The starting design is an antibody Fv, made of heavy chain (HC) and light chain (LC) variable domains, directed at an ACT domain-containing protein from a Gammaproteobacteria bacterium.

Target: MVRYLIRLQDLPGTLSDITEAIGDAGGNIVEVSHQRMFSNLSVKDAGLYLTVKTRGASQSQDILQRLMGLSYETTLLQG

Starting design: VH: QVQLQESGPGLVEPSGTLSLTCAVSGGSVTSSAAWTWVRQTPGTGLEWIGEIKSSGSTNYNPSLKSRVTISVDKSKNQFSLKLSSVIAADTAAYYCARGNSKGSLLKYWGQGTLVTVSS VL: DIQMTQSPSSLSASVGDRVSITCRASQNILLFLNWYQQKPGKAPKLLINAATNLLSGVPSRVSGSGSGTDFTLTISSLQSEDFATYYCQQYYRNPKTFGQGTKVEIK

Structure prediction before any mutation:
Amino acid sequence: MVRYLIRLQDLPGTLSDITEAIGDAGGNIVEVSHQRMFSNLSVKDAGLYLTVKTRGASQSQDILQRLMGLSYETTLLQG
Amino acid sequence: QVQLQESGPGLVEPSGTLSLTCAVSGGSVTSSAAWTWVRQTPGTGLEWIGEIKSSGSTNYNPSLKSRVTISVDKSKNQFSLKLSSVIAADTAAYYCARGNSKGSLLKYWGQGTLVTVSS
Amino acid sequence: DIQMTQSPSSLSASVGDRVSITCRASQNILLFLNWYQQKPGKAPKLLINAATNLLSGVPSRVSGSGSGTDFTLTISSLQSEDFATYYCQQYYRNPKTFGQGTKVEIK
Repeated sequence: MVRYLIRLQDLPGTLSDITEAIGDAGGNIVEVSHQRMFSNLSVKDAGLYLTVKTRGASQSQDILQRLMGLSYETTLLQG
Repeated sequence: QVQLQESGPGLVEPSGTLSLTCAVSGGSVTSSAAWTWVRQTPGTGLEWIGEIKSSGSTNYNPSLKSRVTISVDKSKNQFSLKLSSVIAADTAAYYCARGNSKGSLLKYWGQGTLVTVSS
Repeated sequence: DIQMTQSPSSLSASVGDRVSITCRASQNILLFLNWYQQKPGKAPKLLINAATNLLSGVPSRVSGSGSGTDFTLTISSLQSEDFATYYCQQYYRNPKTFGQGTKVEIK
């Protein structure tokens, strides 16, 4: 399993894009965790943590590239 | 699956207003998406007109910005394009499309509708 | 605005040929480039997102490469359904802009 952190500005609208992209790559989302992060007084940041079952590192990288290609700031987390 | 269908007058007089509607079926116009208009002429090719996001935020092509309005009608599950003060160069095939929430790709397109600006 | 220039404007090819279409951006767009295919009377169809990401249902003979300012779409063995016009499109910054198109015709 691998985890992704996606930094969001528009949480309600983003999840459907993300689930479609992961599904298109053949991944299976196991867990979704949403956390708010405050970085300055003017803008609220949020983080979406996704735990995804993948067949291996190649699929994990393909998912990362697809999420970044949709213009989401995405980090593949090291465990 | 999401389907899109353009409708509106195929002929508009110079200086008038081009007005098109895109009907959304198999999904909701309130879904997170960039609801987009694109036009095409043989001479200028494909041109991105603009988008409206589910938040109500709009982005318009600066070349058209003073003349363009894109809006959503939630009750009819539609979004629309108005282009004012039309000229012959606005003659084109007009497409509606649904992009992902960031507007980074356009996966679903209408069939297109030809609008002619002619006296 | 970011200008997208395709080369060539048209090409003639036969079934089984390998063809490549290039797209050049007027400034660095990182990887934020899409490729669309369009057949007469039809809407554009998205083939590739982010320079290299093949959309579901697109045959594996279609591929994309490049980053920065120079991008290439390659069809490794043309089929009859590949005769169409191809457009690149950047989405690094608004307004989104398209290349002028490359028409791939039967020889």

All structures and effects on binding described here come from computational prediction, not from laboratory tests. Numbering is sequential along each chain, and residues without an HC or LC label belong to the target.

The Fv sits against two helices and their adjoining loops, mainly through CDR-H3. On the acidic helix, HC Ser101 hydrogen bonds to Asp17 and HC Lys107 forms a salt bridge with Glu20. At the end of the other helix, HC Asn100 and HC Ser104 hydrogen bond to the backbone of Leu70, HC Leu105 rests against that residue, and HC Lys102 lies along Ser71 and Tyr72. LC Asn49 and LC Tyr91 bond to the Gly69 backbone, and the LC Leu54 backbone bonds to Arg66. This design is the first incumbent, the best so far, on which each candidate is built and against which it is judged.

Following HC Ser101Ala + LC Asn53Phe, the binder is predicted to hold the target about as tightly as the incumbent. The alanine gives up serine's hydrogen bonds to Asp17 and Tyr72 and touches Thr14. The phenylalanine lies against Gln65 and Arg66, which asparagine only grazed, while LC Asn49 loses its bond to Gly69. Added packing may offset the lost polar contacts. The incumbent stays.

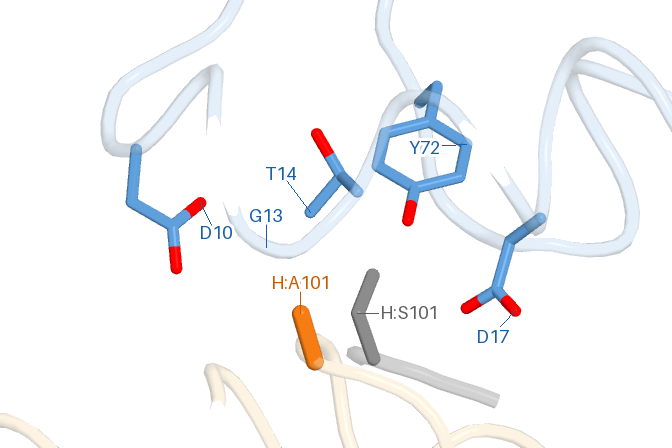
HC Ser101Ala near Thr14, Asp17 and Tyr72, with the old side chain gray, the new one orange and target residues blue. Throughout, dashed lines are the polar contacts of just the one model drawn; the text goes by what most predictions agree on, which may be fewer bonds.

For HC Lys107Arg + LC Ala50Tyr, predicted binding improves. Lysine paired with Glu20 alone, whereas arginine's broad guanidinium group bridges Glu20 and Asp24, a helical turn apart. In CDR-L2, alanine scarcely reached Gly69, but the tyrosine ring covers Met68 and Gly69, where glycine's lack of a side chain allows a close approach. HC Asn100 also gains a hydrogen bond to Asp17. Either substitution could contribute, and both pass into the new incumbent.

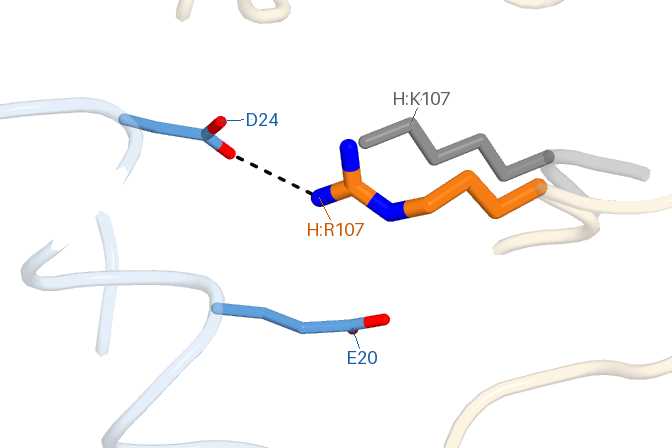
HC Lys107Arg beside Glu20 and Asp24.

The interface of LC Asn53Asp + LC Leu54Ser is expected to be far worse than the incumbent's. In the incumbent, LC Asn53 hydrogen bonds to the Gln65 backbone. Aspartate still bonds to Gln65 but brings negative charge close to Asp62, while the serine keeps leucine's backbone bond to Arg66. Polar contacts form elsewhere, yet HC Asn100 and HC Ser101 each lose a bond to Asp17. Charge repulsion is a plausible cause, though losing the leucine may also matter.

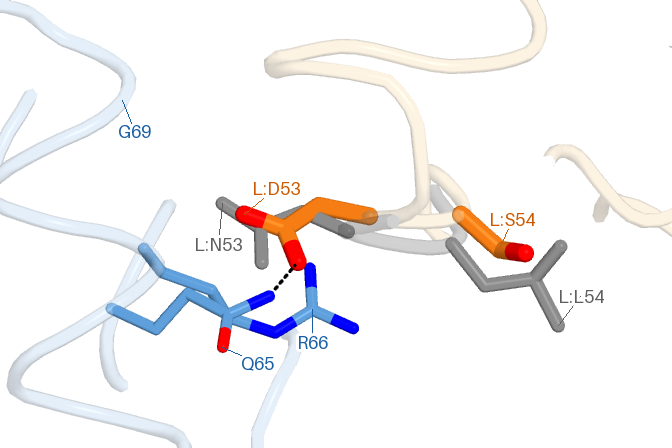
LC Asn53Asp and LC Leu54Ser with Gln65, Arg66 and Gly69.

Relative to the incumbent, HC Ser32Asn + HC Lys102Asp makes the modelled interaction much weaker. No reliable bound arrangement emerges, so only the former contacts can guide an explanation. HC Ser32, in CDR-H1, hydrogen bonded to Asp10, and the lysine lay along Ser71 and Tyr72. Aspartate probably cannot replace that long chain, and it reverses the charge near an acidic surface.

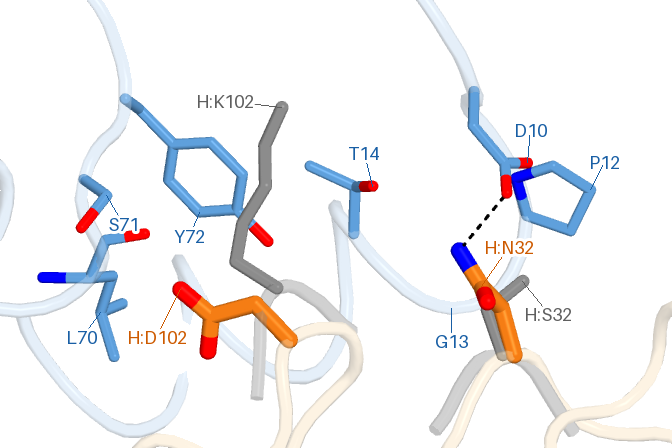
HC Lys102Asp and HC Ser32Asn with target residues including Asp10, Ser71 and Tyr72.

In the LC Tyr50Ala + LC Asn53Phe candidate, predicted recognition of the target is far poorer. The ring over Met68 and Gly69 is removed, along with the amide that bonded to Gln65, and the Fv can no longer be placed with confidence. The first candidate tolerated this same alanine and phenylalanine in a different background, so the contacts do not fully explain so large a drop.

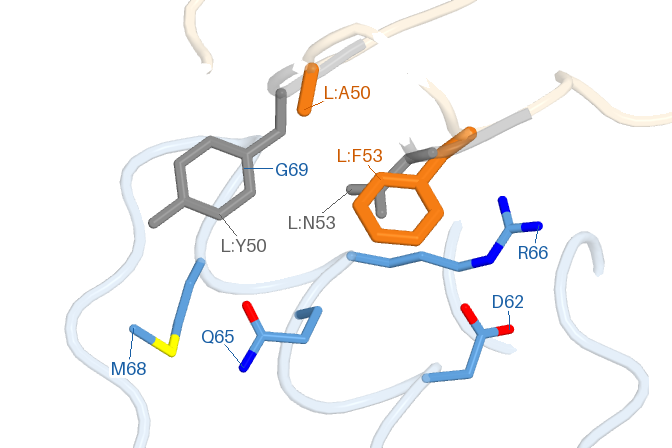
LC Asn53Phe and LC Tyr50Ala near Gln65, Arg66, Met68 and Gly69.

Carrying HC Ser101Val + LC Tyr91Arg, the binder is severely impaired in predicted binding. Its position on the target becomes uncertain. Branched valine may crowd the spot serine occupied by Gly13 and Asp17, while flexible, charged arginine may be a poor replacement for the CDR-L3 tyrosine that bonded to the Gly69 backbone.

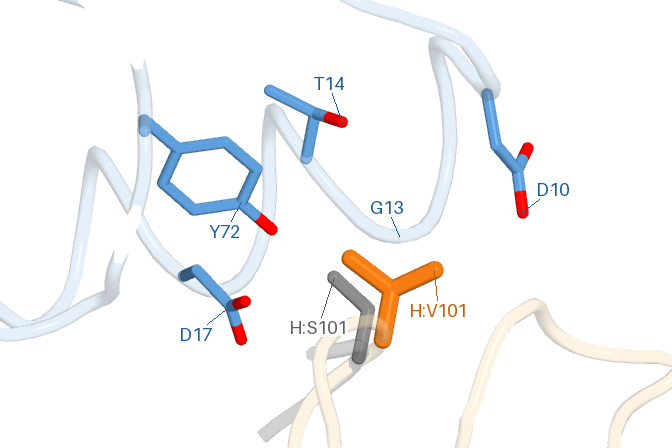
HC Ser101Val among Gly13, Thr14, Asp17 and Tyr72.

Following HC Ser32Arg + LC Tyr91Lys, the binder is expected to bind much less tightly. Arginine might seem a natural partner for Asp10, but it is far larger than the serine that bonded there, and lysine replaces the tyrosine that bonded to Gly69. With no dependable model of the complex, the cost cannot be divided between them.

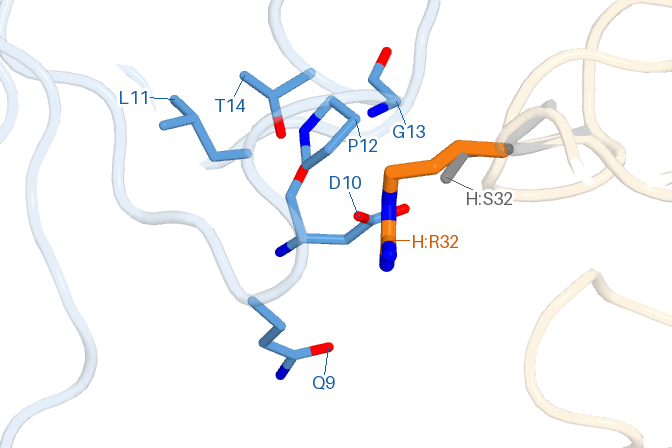
HC Ser32Arg, laid onto the incumbent's pose, near Asp10, Pro12 and Gly13.

For HC Ser32Ala + LC Tyr91Trp, computed binding deteriorates sharply. Again the Fv finds no clear placement. Alanine lacks the hydroxyl that could bond to Asp10, and tryptophan, though aromatic, is bulkier than tyrosine and has no hydroxyl to offer Gly69. Three unfavorable candidates now share the loss of LC Tyr91, suggesting that it matters, although each has a second substitution.

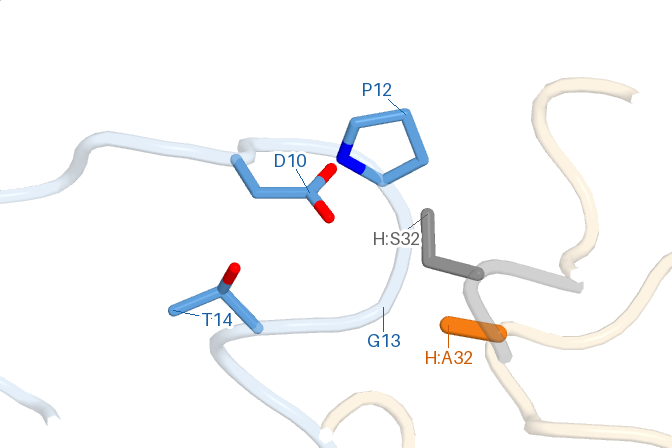
HC Ser32Ala beside Asp10, Pro12, Gly13 and Thr14.

The predicted interface of HC Asn100Val + LC Asn53Asp is far worse than the incumbent's. HC Asn100 linked the two helices by hydrogen bonding to Asp17 and the Leu70 backbone, which valine's side chain cannot do. The aspartate may again be repelled by Asp62, but the modelled complex is too uncertain to show this.

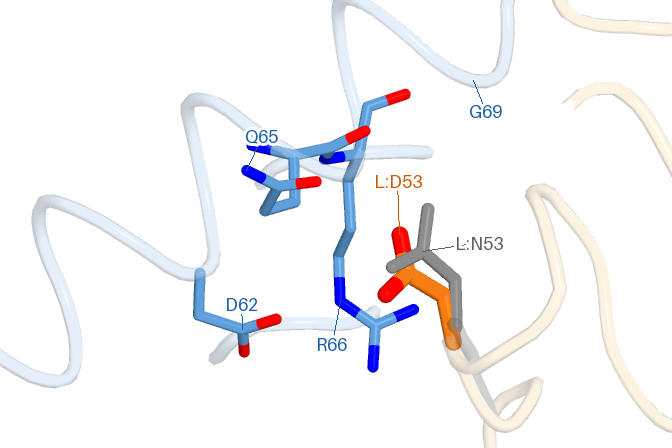
LC Asn53Asp, laid onto the incumbent's pose, near Asp62, Gln65 and Arg66.

Relative to the incumbent, HC Ser32Arg + HC Asn100Lys makes the predicted interaction much weaker. Both add positive charge where the original residues contacted acids, Asp10 and Asp17, yet no convincing complex results. Complementary charge probably cannot compensate when long side chains replace short, closely fitted hydrogen bonding groups.

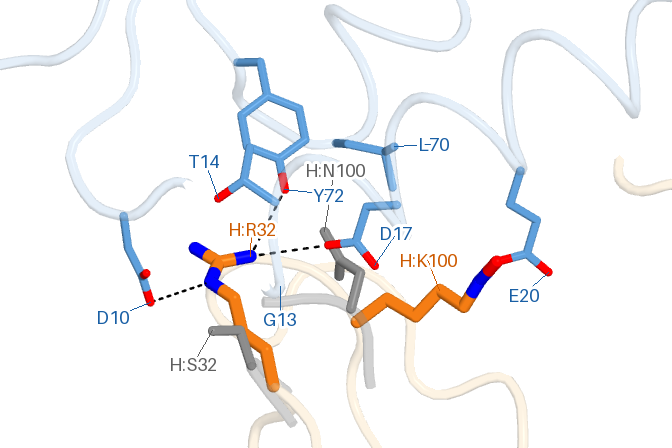
HC Ser32Arg and HC Asn100Lys with target residues including Asp10, Asp17 and Leu70.

In the HC Tyr108Gly + LC Tyr50Asp candidate, modelled recognition is far poorer. The binding position is unresolved. HC Tyr108 only brushed Glu20, though glycine could loosen the base of CDR-H3. Aspartate replaces the ring over Met68 and Gly69 with a small charged group, probably ill suited to that nonpolar patch.

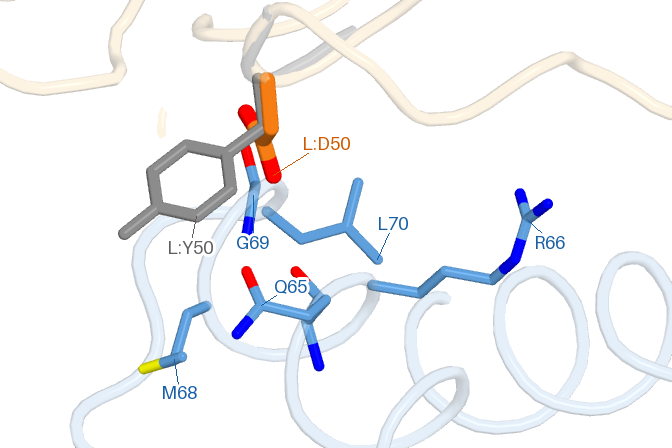
LC Tyr50Asp, laid onto the incumbent's pose, near Met68, Gly69 and Leu70.

Carrying HC Ser101Asp + HC Tyr108Phe, the binder is essentially unchanged in predicted binding. The aspartate keeps a hydrogen bond to Tyr72 and rests against it, but places like charge beside Asp17. HC Asn100 loses its bond to Asp17 and HC Arg107 its bridge to Asp24, while HC Ser32 gains contact with Gly13. The phenylalanine makes no lasting target contact. These changes do not readily explain the tie, and the incumbent stays.

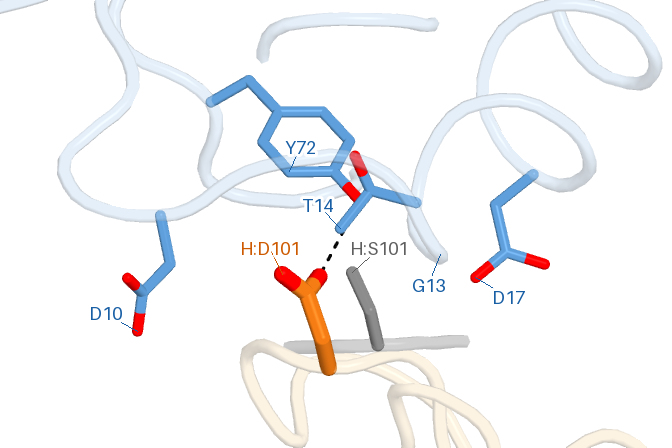
HC Ser101Asp near Gly13, Asp17 and Tyr72.

Following HC Arg107Tyr + LC Asn49His, the binder is predicted to bind far less tightly. No trustworthy arrangement is found. Tyrosine cannot reproduce arginine's salt bridges to Glu20 and Asp24, and the histidine ring may not fit where the framework asparagine pressed against Gly69 and bonded to its backbone.

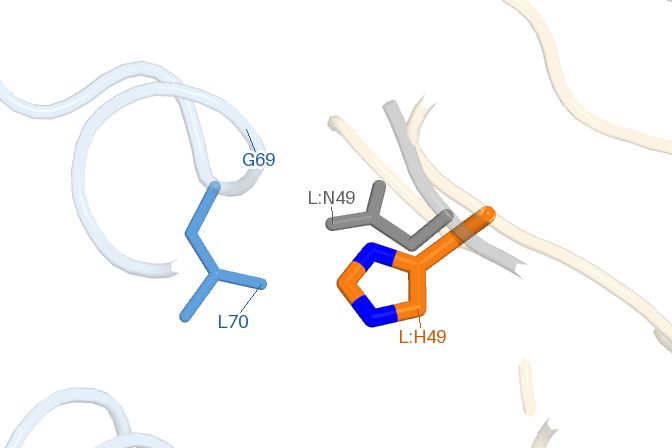
LC Asn49His beside Gly69 and Leu70.

For HC Ser101Ala + LC Ser56Val, computed binding improves. Alanine retains the contact with Gly13 and the backbone bond to Asp17, giving up only the hydroxyl's bonds to Asp17 and Tyr72. Valine rests against Asp24 as serine did, without the backbone hydrogen bond. HC Ser32 trades its bond to Asp10 for contact with Gly13. The contacts do not clearly account for the gain, but they suggest that the HC Ser101 hydroxyl is dispensable. Both substitutions enter the new incumbent.

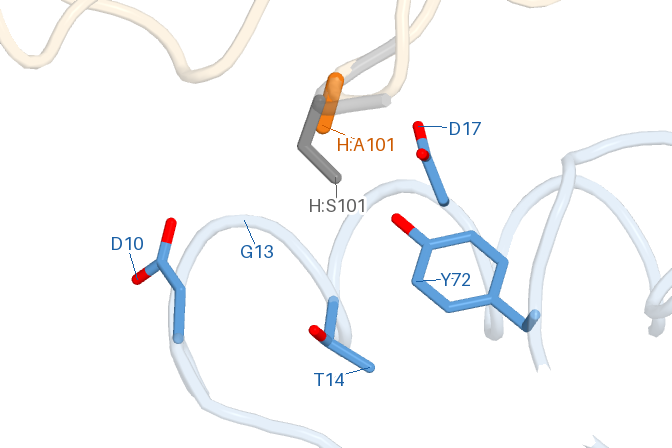
HC Ser101Ala with Gly13, Thr14, Asp17 and Tyr72.

The interface of HC Ser32Gly + HC Ser55Asp is expected to be better than the incumbent's. HC Ser32 had lain against Gly13 and bonded to its backbone, whereas glycine only skims Pro12 and Gly13. In CDR-H2, the aspartate lightly touches Leu11 where serine had no stable contact, and HC Ser54 now rests on Pro12. Removing a side chain may let the target loop settle against CDR-H2, though neither substitution is tested alone. Both are kept.

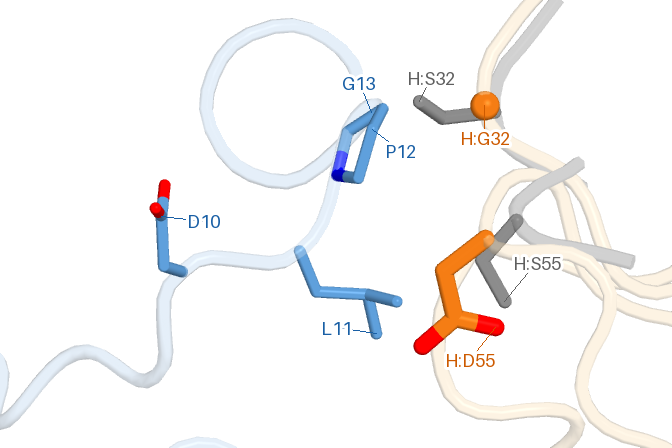
HC Ser32Gly and HC Ser55Asp beside Asp10, Leu11, Pro12 and Gly13.

This candidate is the best overall, with a confidently modelled interface and predicted binding far better than that of the starting design. It carries HC Ser32Gly + HC Ser55Asp + HC Ser101Ala + HC Lys107Arg + LC Ala50Tyr + LC Ser56Val.

Final design: VH: QVQLQESGPGLVEPSGTLSLTCAVSGGSVTSGAAWTWVRQTPGTGLEWIGEIKSDGSTNYNPSLKSRVTISVDKSKNQFSLKLSSVIAADTAAYYCARGNAKGSLLRYWGQGTLVTVSS VL: DIQMTQSPSSLSASVGDRVSITCRASQNILLFLNWYQQKPGKAPKLLINYATNLLVGVPSRVSGSGSGTDFTLTISSLQSEDFATYYCQQYYRNPKTFGQGTKVEIK

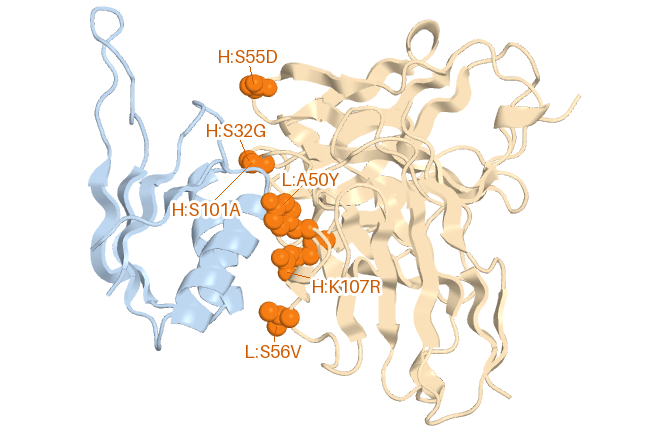
The final complex, with the target pale blue, the binder pale orange and side chains that differ from the start as orange spheres.

For this target, the predictions favor a binder that surrounds the helix end at Gly69 and Leu70. The backbone there takes hydrogen bonds from neutral polar side chains at HC Asn100, HC Ser104, LC Asn49 and LC Tyr91, while HC Leu105 and an aromatic ring at LC 50 supply packing. HC Lys102 provides a long chain along Ser71 and Tyr72, and LC Asn53 and LC Leu54 engage Gln65 and Arg66. On the acidic helix, the favored arrangement has arginine at HC 107 spanning Glu20 and Asp24, valine at LC 56 against Asp24, and HC Asn100 reaching Asp17. Near Pro12 and Gly13, it has small residues, glycine at HC 32 and alanine at HC 101.

The predictions disfavor aspartate at LC 50, LC 53 or HC 102, long basic side chains at HC 32 or HC 100, and replacement of LC Tyr91, LC Asn49 or HC Arg107. Charge alone is an incomplete guide, since aspartate is tolerated at HC 101 and is present at HC 55 in the best design. Because every candidate changes two residues, these preferences for single positions remain inferences.